# Design review: a minibinder against a Mycobacteriaceae DUF222 domain-containing protein

Target sequence: MSSSVLAAEVEVRPYDRLAVLFDELAELTGQRNAIDGRIVEIVAQIEREQLWGATGARSLGALVAWKTGCSPGNAETIAAVARRLDSFPRCAAGLREGRLSLDQLGVIAQRAGEGSDEHYAQLAGLSR

Starting binder, 87 residues: SEEEEVARIISEAEEKLKSVEDPGIRAFIIAVIVIIAKKYGEEFIERAEKFIESLESEDDKEAYDEFKEEVDDEGVEELIKAFKSLQ

Here is the predicted structure of the unmutated complex.
């Protein structure tokens, strides 16, 4: 005996409908983030093994844009995160598990300095 | 004022950090706090250090130390937008 209830007679408030849609968005976004995490891991491996030059690509970002079909901006974000993946292991795990987005990590990865000496020299030349 | 708005954003990050258990999201929020503190000076750096110590979490302290060494103080507006997207 089916226990299904015919829901056609129950009016659903807009917030209840949004809650269902937002749940699906969150699930799909988490899946997309996890896929981006795997893509970034592959790109990091390509960089680590110095393989991208064999393809004729002029940069890691150019390779990413070519192979994934994403915008140049997204490709540069992927490349930036990939280069620094080992520097931010907790954030990298968050992306792989779908809890952080590529864009969130990209903001941090694109802001990582080249080293503390350059950073401190820059601060010494600036006053607040 | 800008200083009041910065303090408000840091307060939001601190409160969010108390409610989040995921190590990746915690590390992201810590990065937000570090970068903003570096931008706005010693008062905020001291605040951030006291807050991180108050958490009594070695993992959080390690993340804070790594970000303090690895990140600079640029792109704060983009970082704030990324922080707010955490919901």
């Amino acid at each position: 005996m089916s226990s299904s209830v015919l829901a056609a007679e129950v009016e659903v408030r807009p917030y209840d409908r949004l809650a269902v849609l937002f749940d699906e968005l969150a699930e799909l976004t988490g899946q997309r983030n996890a896929i981006d995490g795997r893509i970034v891991e592959i790109v990091a491996q390509i960089e680590r093994e110095q393989l991208w030059g064999a393809t004729g690509a002029r940069s890691l970002g150019a390779l990413v844009a070519w192979k994934t079909g994403c915008s140049p901006g997204n490709a540069e974000t992927i490349a930036a995160v990939a280069r620094r993946l080992d520097s931010f292991p907790r954030c990298a795990a968050g992306l792989r598990e779908g809890r952080l987005s590529l864009d969130q990590l990209g903001v941090i990865a694109q802001r990582a300095g080249e080293g503390s000496d350059e950073h401190y020299a820059q601060l010494a030349g600036l006053s607040r | 004022s800008e200083e009041e708005e910065v303090a408000r954003i840091i307060s939001e990050a601190e409160e969010k950090l108390k409610s989040v258990e995921d190590p990746g999201i915690r590390a992201f929020i810590i990065a937000v706090i570090v970068i903003i503190a570096k931008k706005y000076g010693e008062e905020f750096i001291e605040r951030a250090e006291k807050f991180i110590e108050s958490l009594e979490s070695e993992d959080d302290k390690e993340a804070y130390d790594e970000f303090k060494e690895e990140v600079d103080d640029e792109g704060v507006e983009e970082l704030i937008k990324a922080f707010k997207s955490l919901q």

The site on the DUF222 protein combined a hydrophobic patch (Phe88, Leu100, Val107, Ile108) with polar Gln104 and positively charged Arg90, Arg99 and Arg111. The binder met it with helices 2, 4 and 5 and nearby loops. All structures and binding effects described here came from computation, not measurement.

Each candidate was made by mutating the best binder so far, the incumbent.

## 1. L79Y

Binder Leu79, in helix 5, rested against target Val107. The L79Y variant was predicted to bind the target worse. It had no reliable placement, so new contacts could not be read, though a larger, more polar ring may have suited this hydrophobic spot poorly.

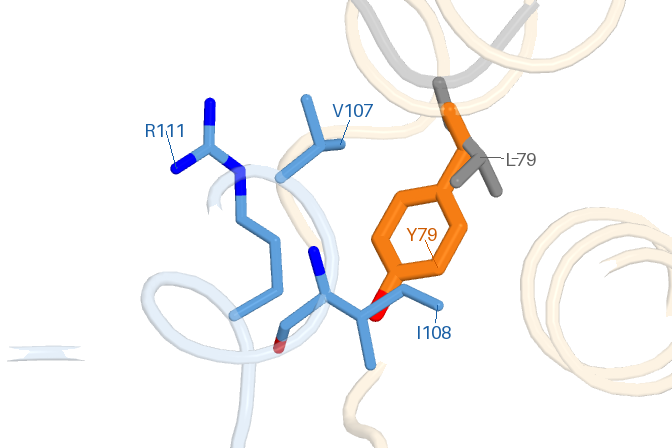
L79Y overlaid on the earlier pose, with the old side chain gray, the new one orange, and target Val107, Ile108 and Arg111 blue. Each close-up shows one of several predicted models, with close polar atoms joined by dashes; the text follows the consensus of the predictions, so the two can differ.

## 2. K39L

Binder Lys39, in helix 2, had no consistent contact with the target. Our model estimated that K39L diminished binding. The variant could not be placed with any certainty, and the contacts offered no explanation.

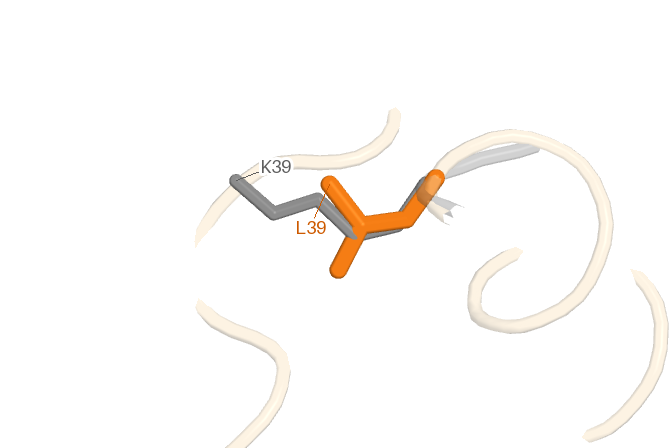
K39L overlaid on the earlier pose, with no target residue near enough to draw.

## 3. I25V

Binder Ile25, in helix 2, lay against target Arg99 and Leu100. In the I25V variant, predicted recognition of the target was better, and it became the incumbent. Valine kept both contacts. It is branched and hydrophobic like isoleucine but one carbon smaller, so it may have fitted more easily.

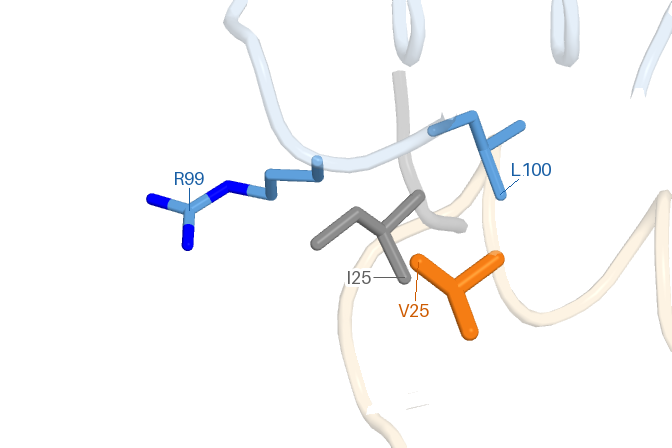
I25V beside target Arg99 and Leu100.

## 4. E70D

In the incumbent, binder loop residue Glu70 formed a salt bridge with target Arg84 and leaned on target Phe88. The E70D variant was expected to bind worse. Aspartate only grazed target Ala112, and binder Asp72 and Glu78 lost contacts with target Arg111. The charge was unchanged, so glutamate's reach probably mattered.

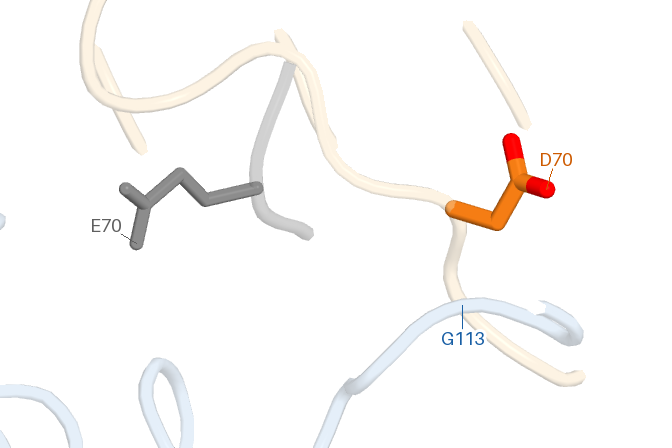
E70D with target Gly113, the old binder overlaid on the new pose.

## 5. D59Q, E74W and E78I

Binder Asp59 (helix 4) formed a salt bridge with target Arg90. Binder Glu74 (loop) and Glu78 (helix 5) held target Arg111 by a backbone hydrogen bond and a salt bridge, respectively. Our model estimated that the three mutations greatly diminished binding. No dependable pose emerged. Removing acids that faced arginines was a plausible cause, but no single mutation could be blamed.

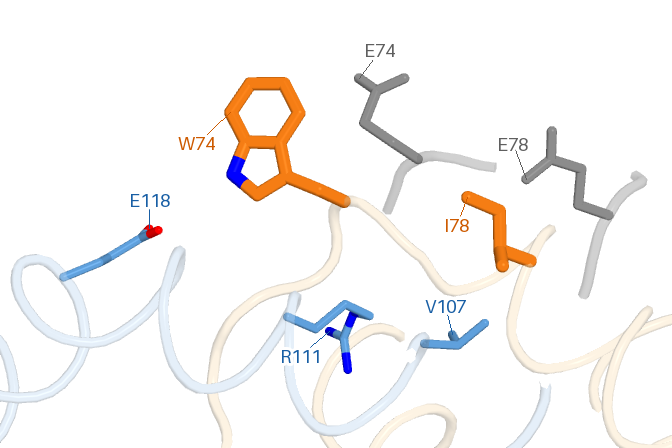
E74W and E78I with target Val107, Arg111 and Glu118.

## 6. A27Y, F28S and E69T

In binder helix 2, Ala27 touched target Arg90, and Phe28 sat against target Leu100, Gln104 and Ile108. Binder loop residue Glu69 had no regular partner. In the triple variant, predicted recognition was far poorer, and the binding mode was uncertain. Losing the phenyl ring or crowding Arg90 could have been responsible, but these effects were not separated.

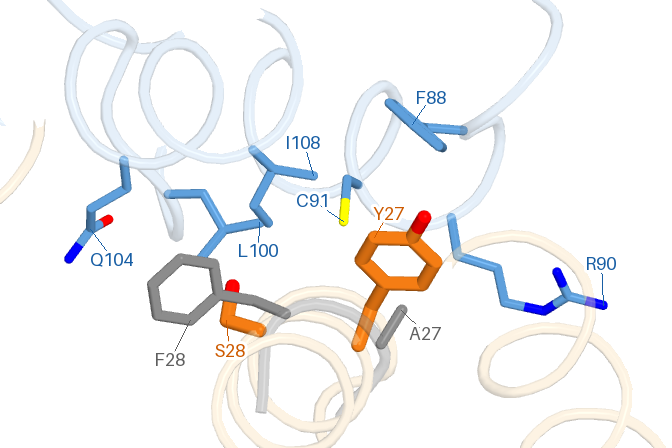
F28S and A27Y overlaid on the earlier pose, with target Phe88, Arg90, Cys91, Leu100, Gln104 and Ile108.

## 7. F28Y

This mutation added a hydroxyl to binder Phe28, the ring facing target Leu100, Gln104 and Ile108. The variant was predicted to bind worse. Tyrosine kept those neighbours, but binder Asp72 and Glu74 lost contacts with target Arg111, and binder Ala82 lost its backbone hydrogen bond to target Gln104. Accommodating a polar group on a largely hydrophobic surface may have shifted the binder.

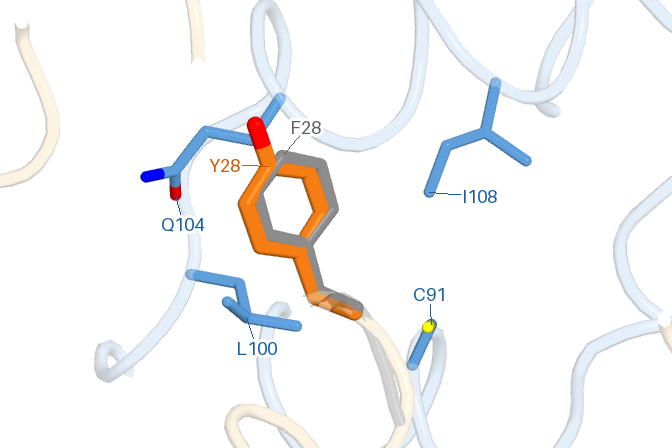
F28Y with target Cys91, Leu100, Gln104 and Ile108, the old binder overlaid on the new pose.

## 8. E66D

Binder Glu66, in helix 4, made a salt bridge with target Arg90. Our model estimated that E66D weakened binding. Aspartate retained the bridge, so the contacts did not explain the loss, although the shorter side chain may have formed it with poorer geometry.

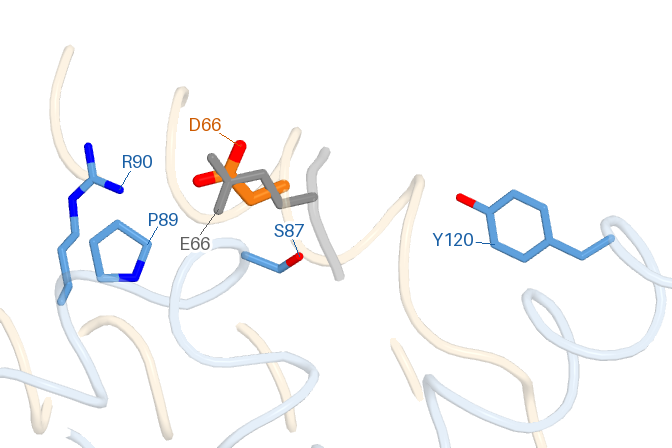
E66D with target Ser87, Pro89, Arg90 and Tyr120.

## 9. L86T

Leu86, in the binder's C-terminal loop, brushed target Leu100 and Gln104. In the L86T variant, modelled recognition was poorer. Threonine kept only a light touch on Gln104. Binder Glu70 gained a backbone hydrogen bond to target Arg84, while binder Asp72 and Glu78 lost their hold on target Arg111. Leucine may have helped seat the binder despite its marginal contact.

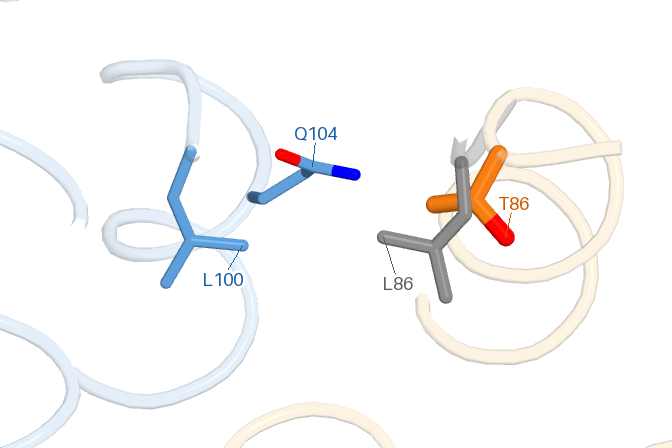
L86T beside target Leu100 and Gln104.

## 10. I9V, E69D and V71E

Binder Ile9 (helix 1) and Glu69 (loop) had no persistent target contacts, while binder loop residue Val71 skimmed target Phe88, Ile108, Arg111 and Ala112. The triple variant was predicted to bind better and became the incumbent, with I25V retained.

Binder Val9 and Asp69 gained no partners, and Glu71 only grazed target Ala112. Binder Ala63 left target Arg90, binder Glu70 left target Phe88, and binder Asp72 lost its backbone hydrogen bond with target Arg111. The contacts did not account for the gain. Extra negative charge near a basic site may have helped, but no mutation was tested alone.

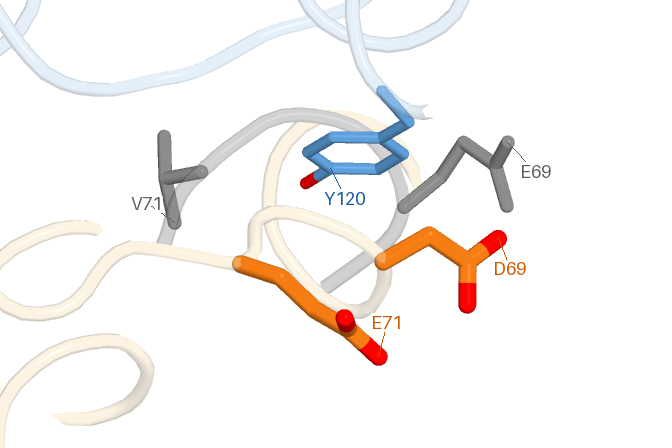
V71E and E69D with target Tyr120, the old binder overlaid on the new pose.

## 11. F67Y

Binder Phe67, in helix 4, nestled against target Phe88 and Ile108. Our model estimated that F67Y reduced binding. Tyrosine kept both contacts, so the cost may have come from placing a hydroxyl among nonpolar side chains, much as at binder position 28.

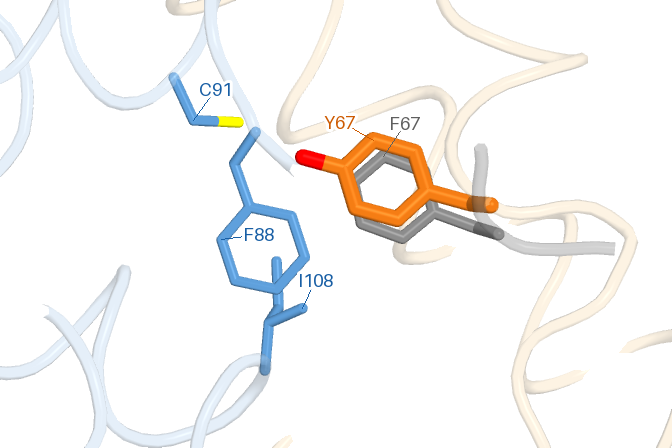
F67Y with target Phe88, Cys91 and Ile108.

## 12. F28S, D59L and E74L

Binder Phe28 covered target Leu100, Gln104 and Ile108, while binder Asp59 and Glu74 engaged target Arg90 and Arg111, respectively. With all three mutated, predicted recognition was much poorer, and no trustworthy pose was found. The candidate gave up an aromatic ring and two acids together, and any of those losses could have contributed.

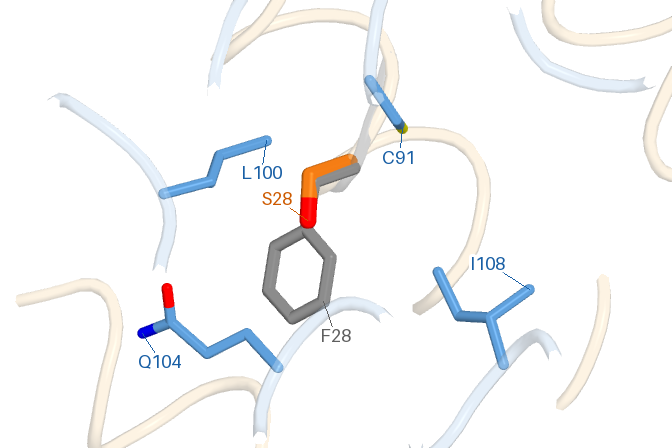
F28S overlaid on the earlier pose, with target Cys91, Leu100, Gln104 and Ile108.

## 13. G24D

Binder Gly24, in helix 2, lightly touched target Arg90, Cys91, Gly94 and Leu100. The G24D variant was expected to bind far worse. Aspartate pressed against target Arg90, Ala93 and Gly94, close to the like charge of target Glu97. Binder Glu62 and Glu66 gained packing contacts, while binder Ala31 left target Ile108. Crowding and repulsion probably outweighed the added contact.

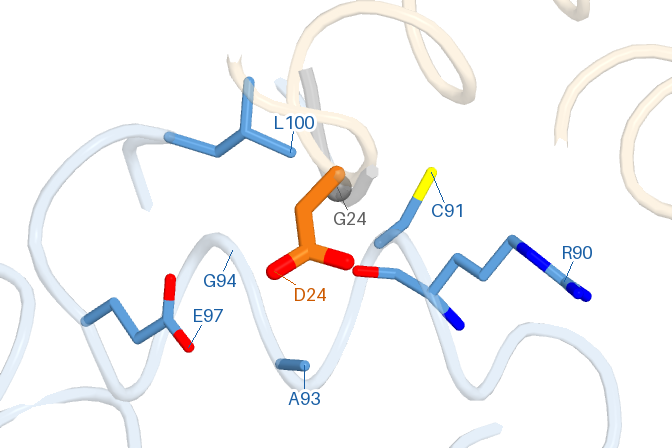
G24D with target Arg90, Cys91, Ala93, Gly94, Glu97 and Leu100.

## 14. E71D

Binder loop residue Glu71 made only glancing contact with target Ala112. Our model estimated that E71D boosted binding, and this candidate became the incumbent. Aspartate brushed target Ala112 and Gly113, while binder Ala31 lost contact with target Ile108. These changes did not clearly explain the gain, though a shorter acid may have sat more comfortably beside the target's loop.

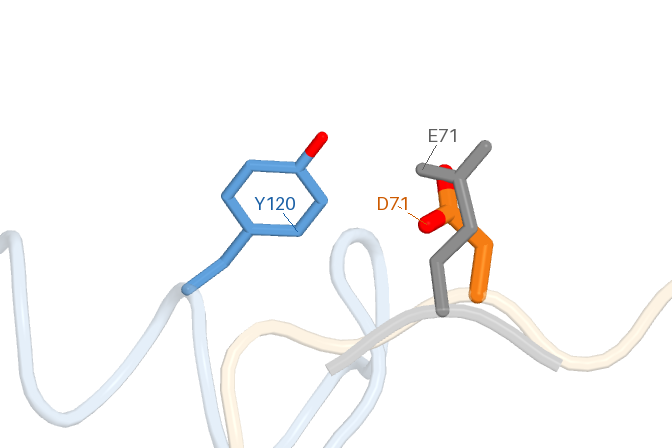
E71D with target Tyr120.

## 15. E66Y

In this incumbent, binder Glu66 touched target Pro89 as well as pairing with target Arg90. In the E66Y variant, computed recognition was far poorer. Tyrosine instead hydrogen-bonded to target Arg84 and lay against target Ser87 and Phe88, while binder Pro23 replaced Ala27 against target Arg90. The new contacts apparently could not make up for the lost salt bridge.

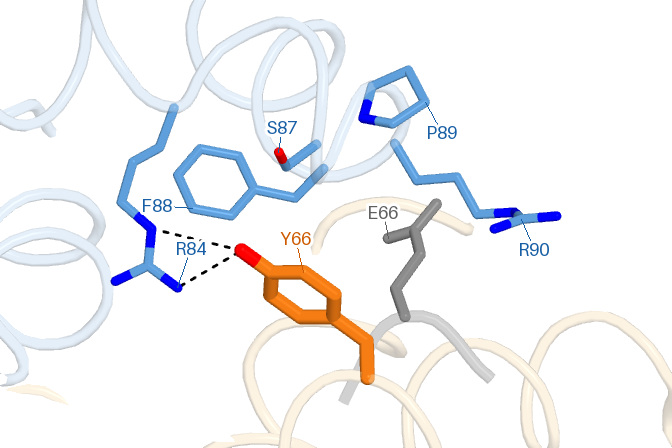
E66Y with target Arg84, Ser87, Phe88, Pro89 and Arg90.

## 16. E66W

Tryptophan replaced the same binder glutamate, the partner of target Pro89 and Arg90. The E66W variant was predicted to bind much worse. The binder adopted a different pose, with tryptophan among target Val81, Arg84, Leu85, Phe88, Cys91 and Leu105. Trading the salt bridge for a bulky ring probably disrupted the original arrangement, however well surrounded the ring became.

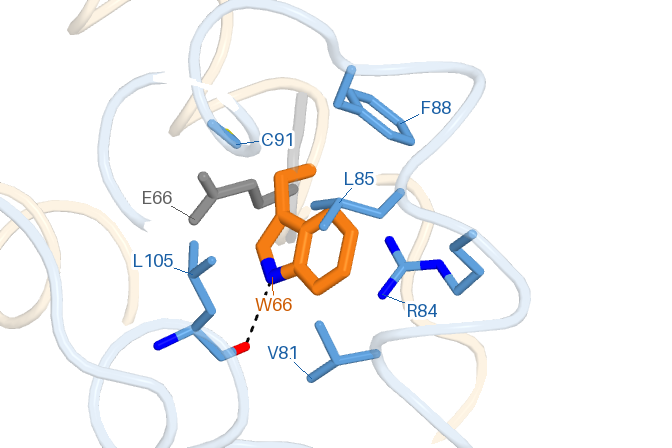
E66W with target Val81, Arg84, Leu85, Phe88, Cys91 and Leu105, the old binder overlaid on the new pose.

## 17. G24E

This mutation put a longer acid at binder Gly24, which had skimmed target Arg90, Cys91, Gly94 and Leu100. Our model estimated that G24E sharply diminished binding. Like aspartate, glutamate met target Arg90, Ala93 and Gly94 and approached target Glu97. Binder Val25 came away from target Arg99 and Leu100, although binder Asp72 reached target Ala112. Bulk and repulsion were again likely causes, but two acids could not distinguish between them.

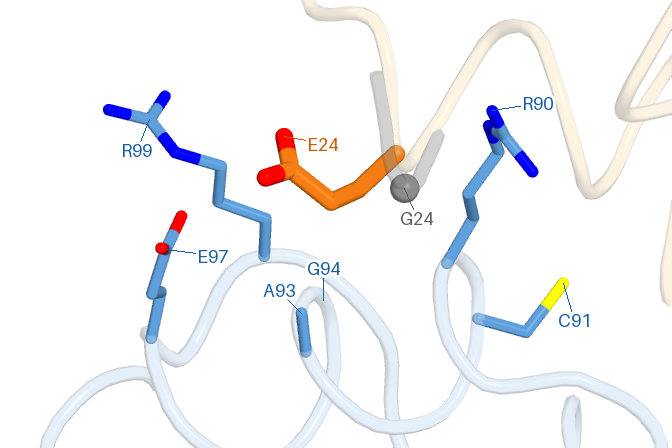
G24E with target Arg90, Cys91, Ala93, Gly94, Glu97 and Arg99.

## 18. I35A

Binder Ile35, in helix 2, rested against target Arg111. In the I35A variant, predicted recognition was far poorer. Alanine scarcely reached that arginine, binder Glu74 and Gly75 lost contacts with it, and binder Ala82 left target Val107. Isoleucine probably supported the arginine's aliphatic stem, positioning it for the binder's loop.

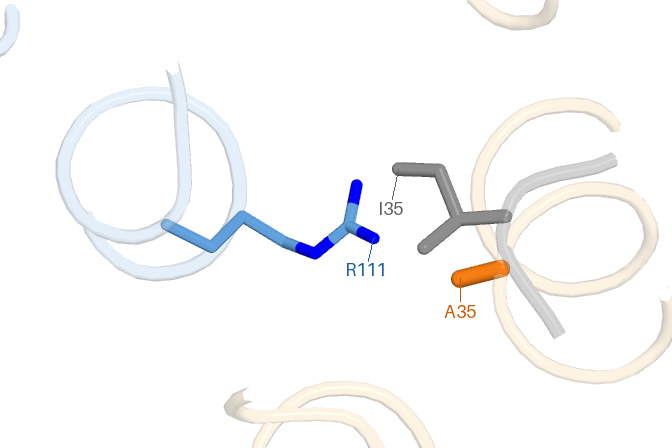
I35A beside target Arg111.

## The resulting design

Candidate 14 was the best overall, differing from the start by I9V, I25V, E69D and V71D. It was predicted to bind far better than the starting binder, and its interface was modelled with confidence.

Final sequence: SEEEEVARVISEAEEKLKSVEDPGVRAFIIAVIVIIAKKYGEEFIERAEKFIESLESEDDKEAYDEFKDEDDDEGVEELIKAFKSLQ

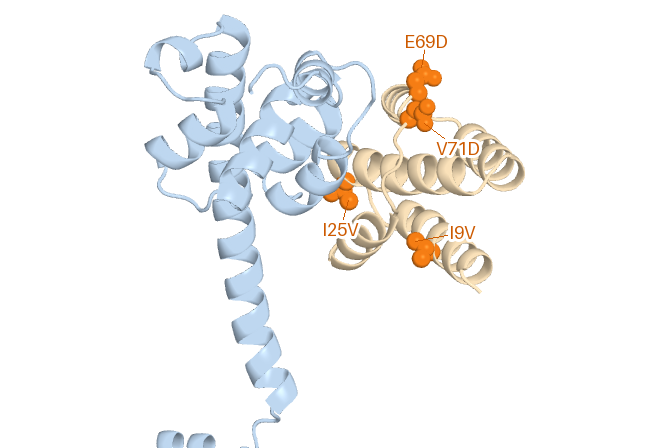
The whole final complex, with the target pale blue, the binder pale orange, and side chains that differ from the start as orange spheres.

## What this target wants from a binder

The predictions favored a hydrophobic centre, with phenylalanine at binder positions 28 and 67 covering target Phe88, Leu100 and Ile108. Around it they preferred Val25, Ile35, Leu79 and Leu86 in the binder, and glycine at position 24, where helix 2 passed close to the target.

They also favored acids facing the target's arginines. In the final model, binder Asp59, Glu62 and Glu66 paired with target Arg90, and binder Asp22, Glu70 and Asp72 paired with target Arg99, Arg84 and Arg111, respectively. The preferred length depended on the binder position: glutamate at 66 and 70, but aspartate at 71.

Among single binder mutations, the predictions weighed most heavily against an acid at 24, an aromatic ring at 66 and alanine at 35. They also disfavored tyrosine at 28, 67 or 79, leucine at 39, and the combinations that removed Phe28 or several arginine-facing acids.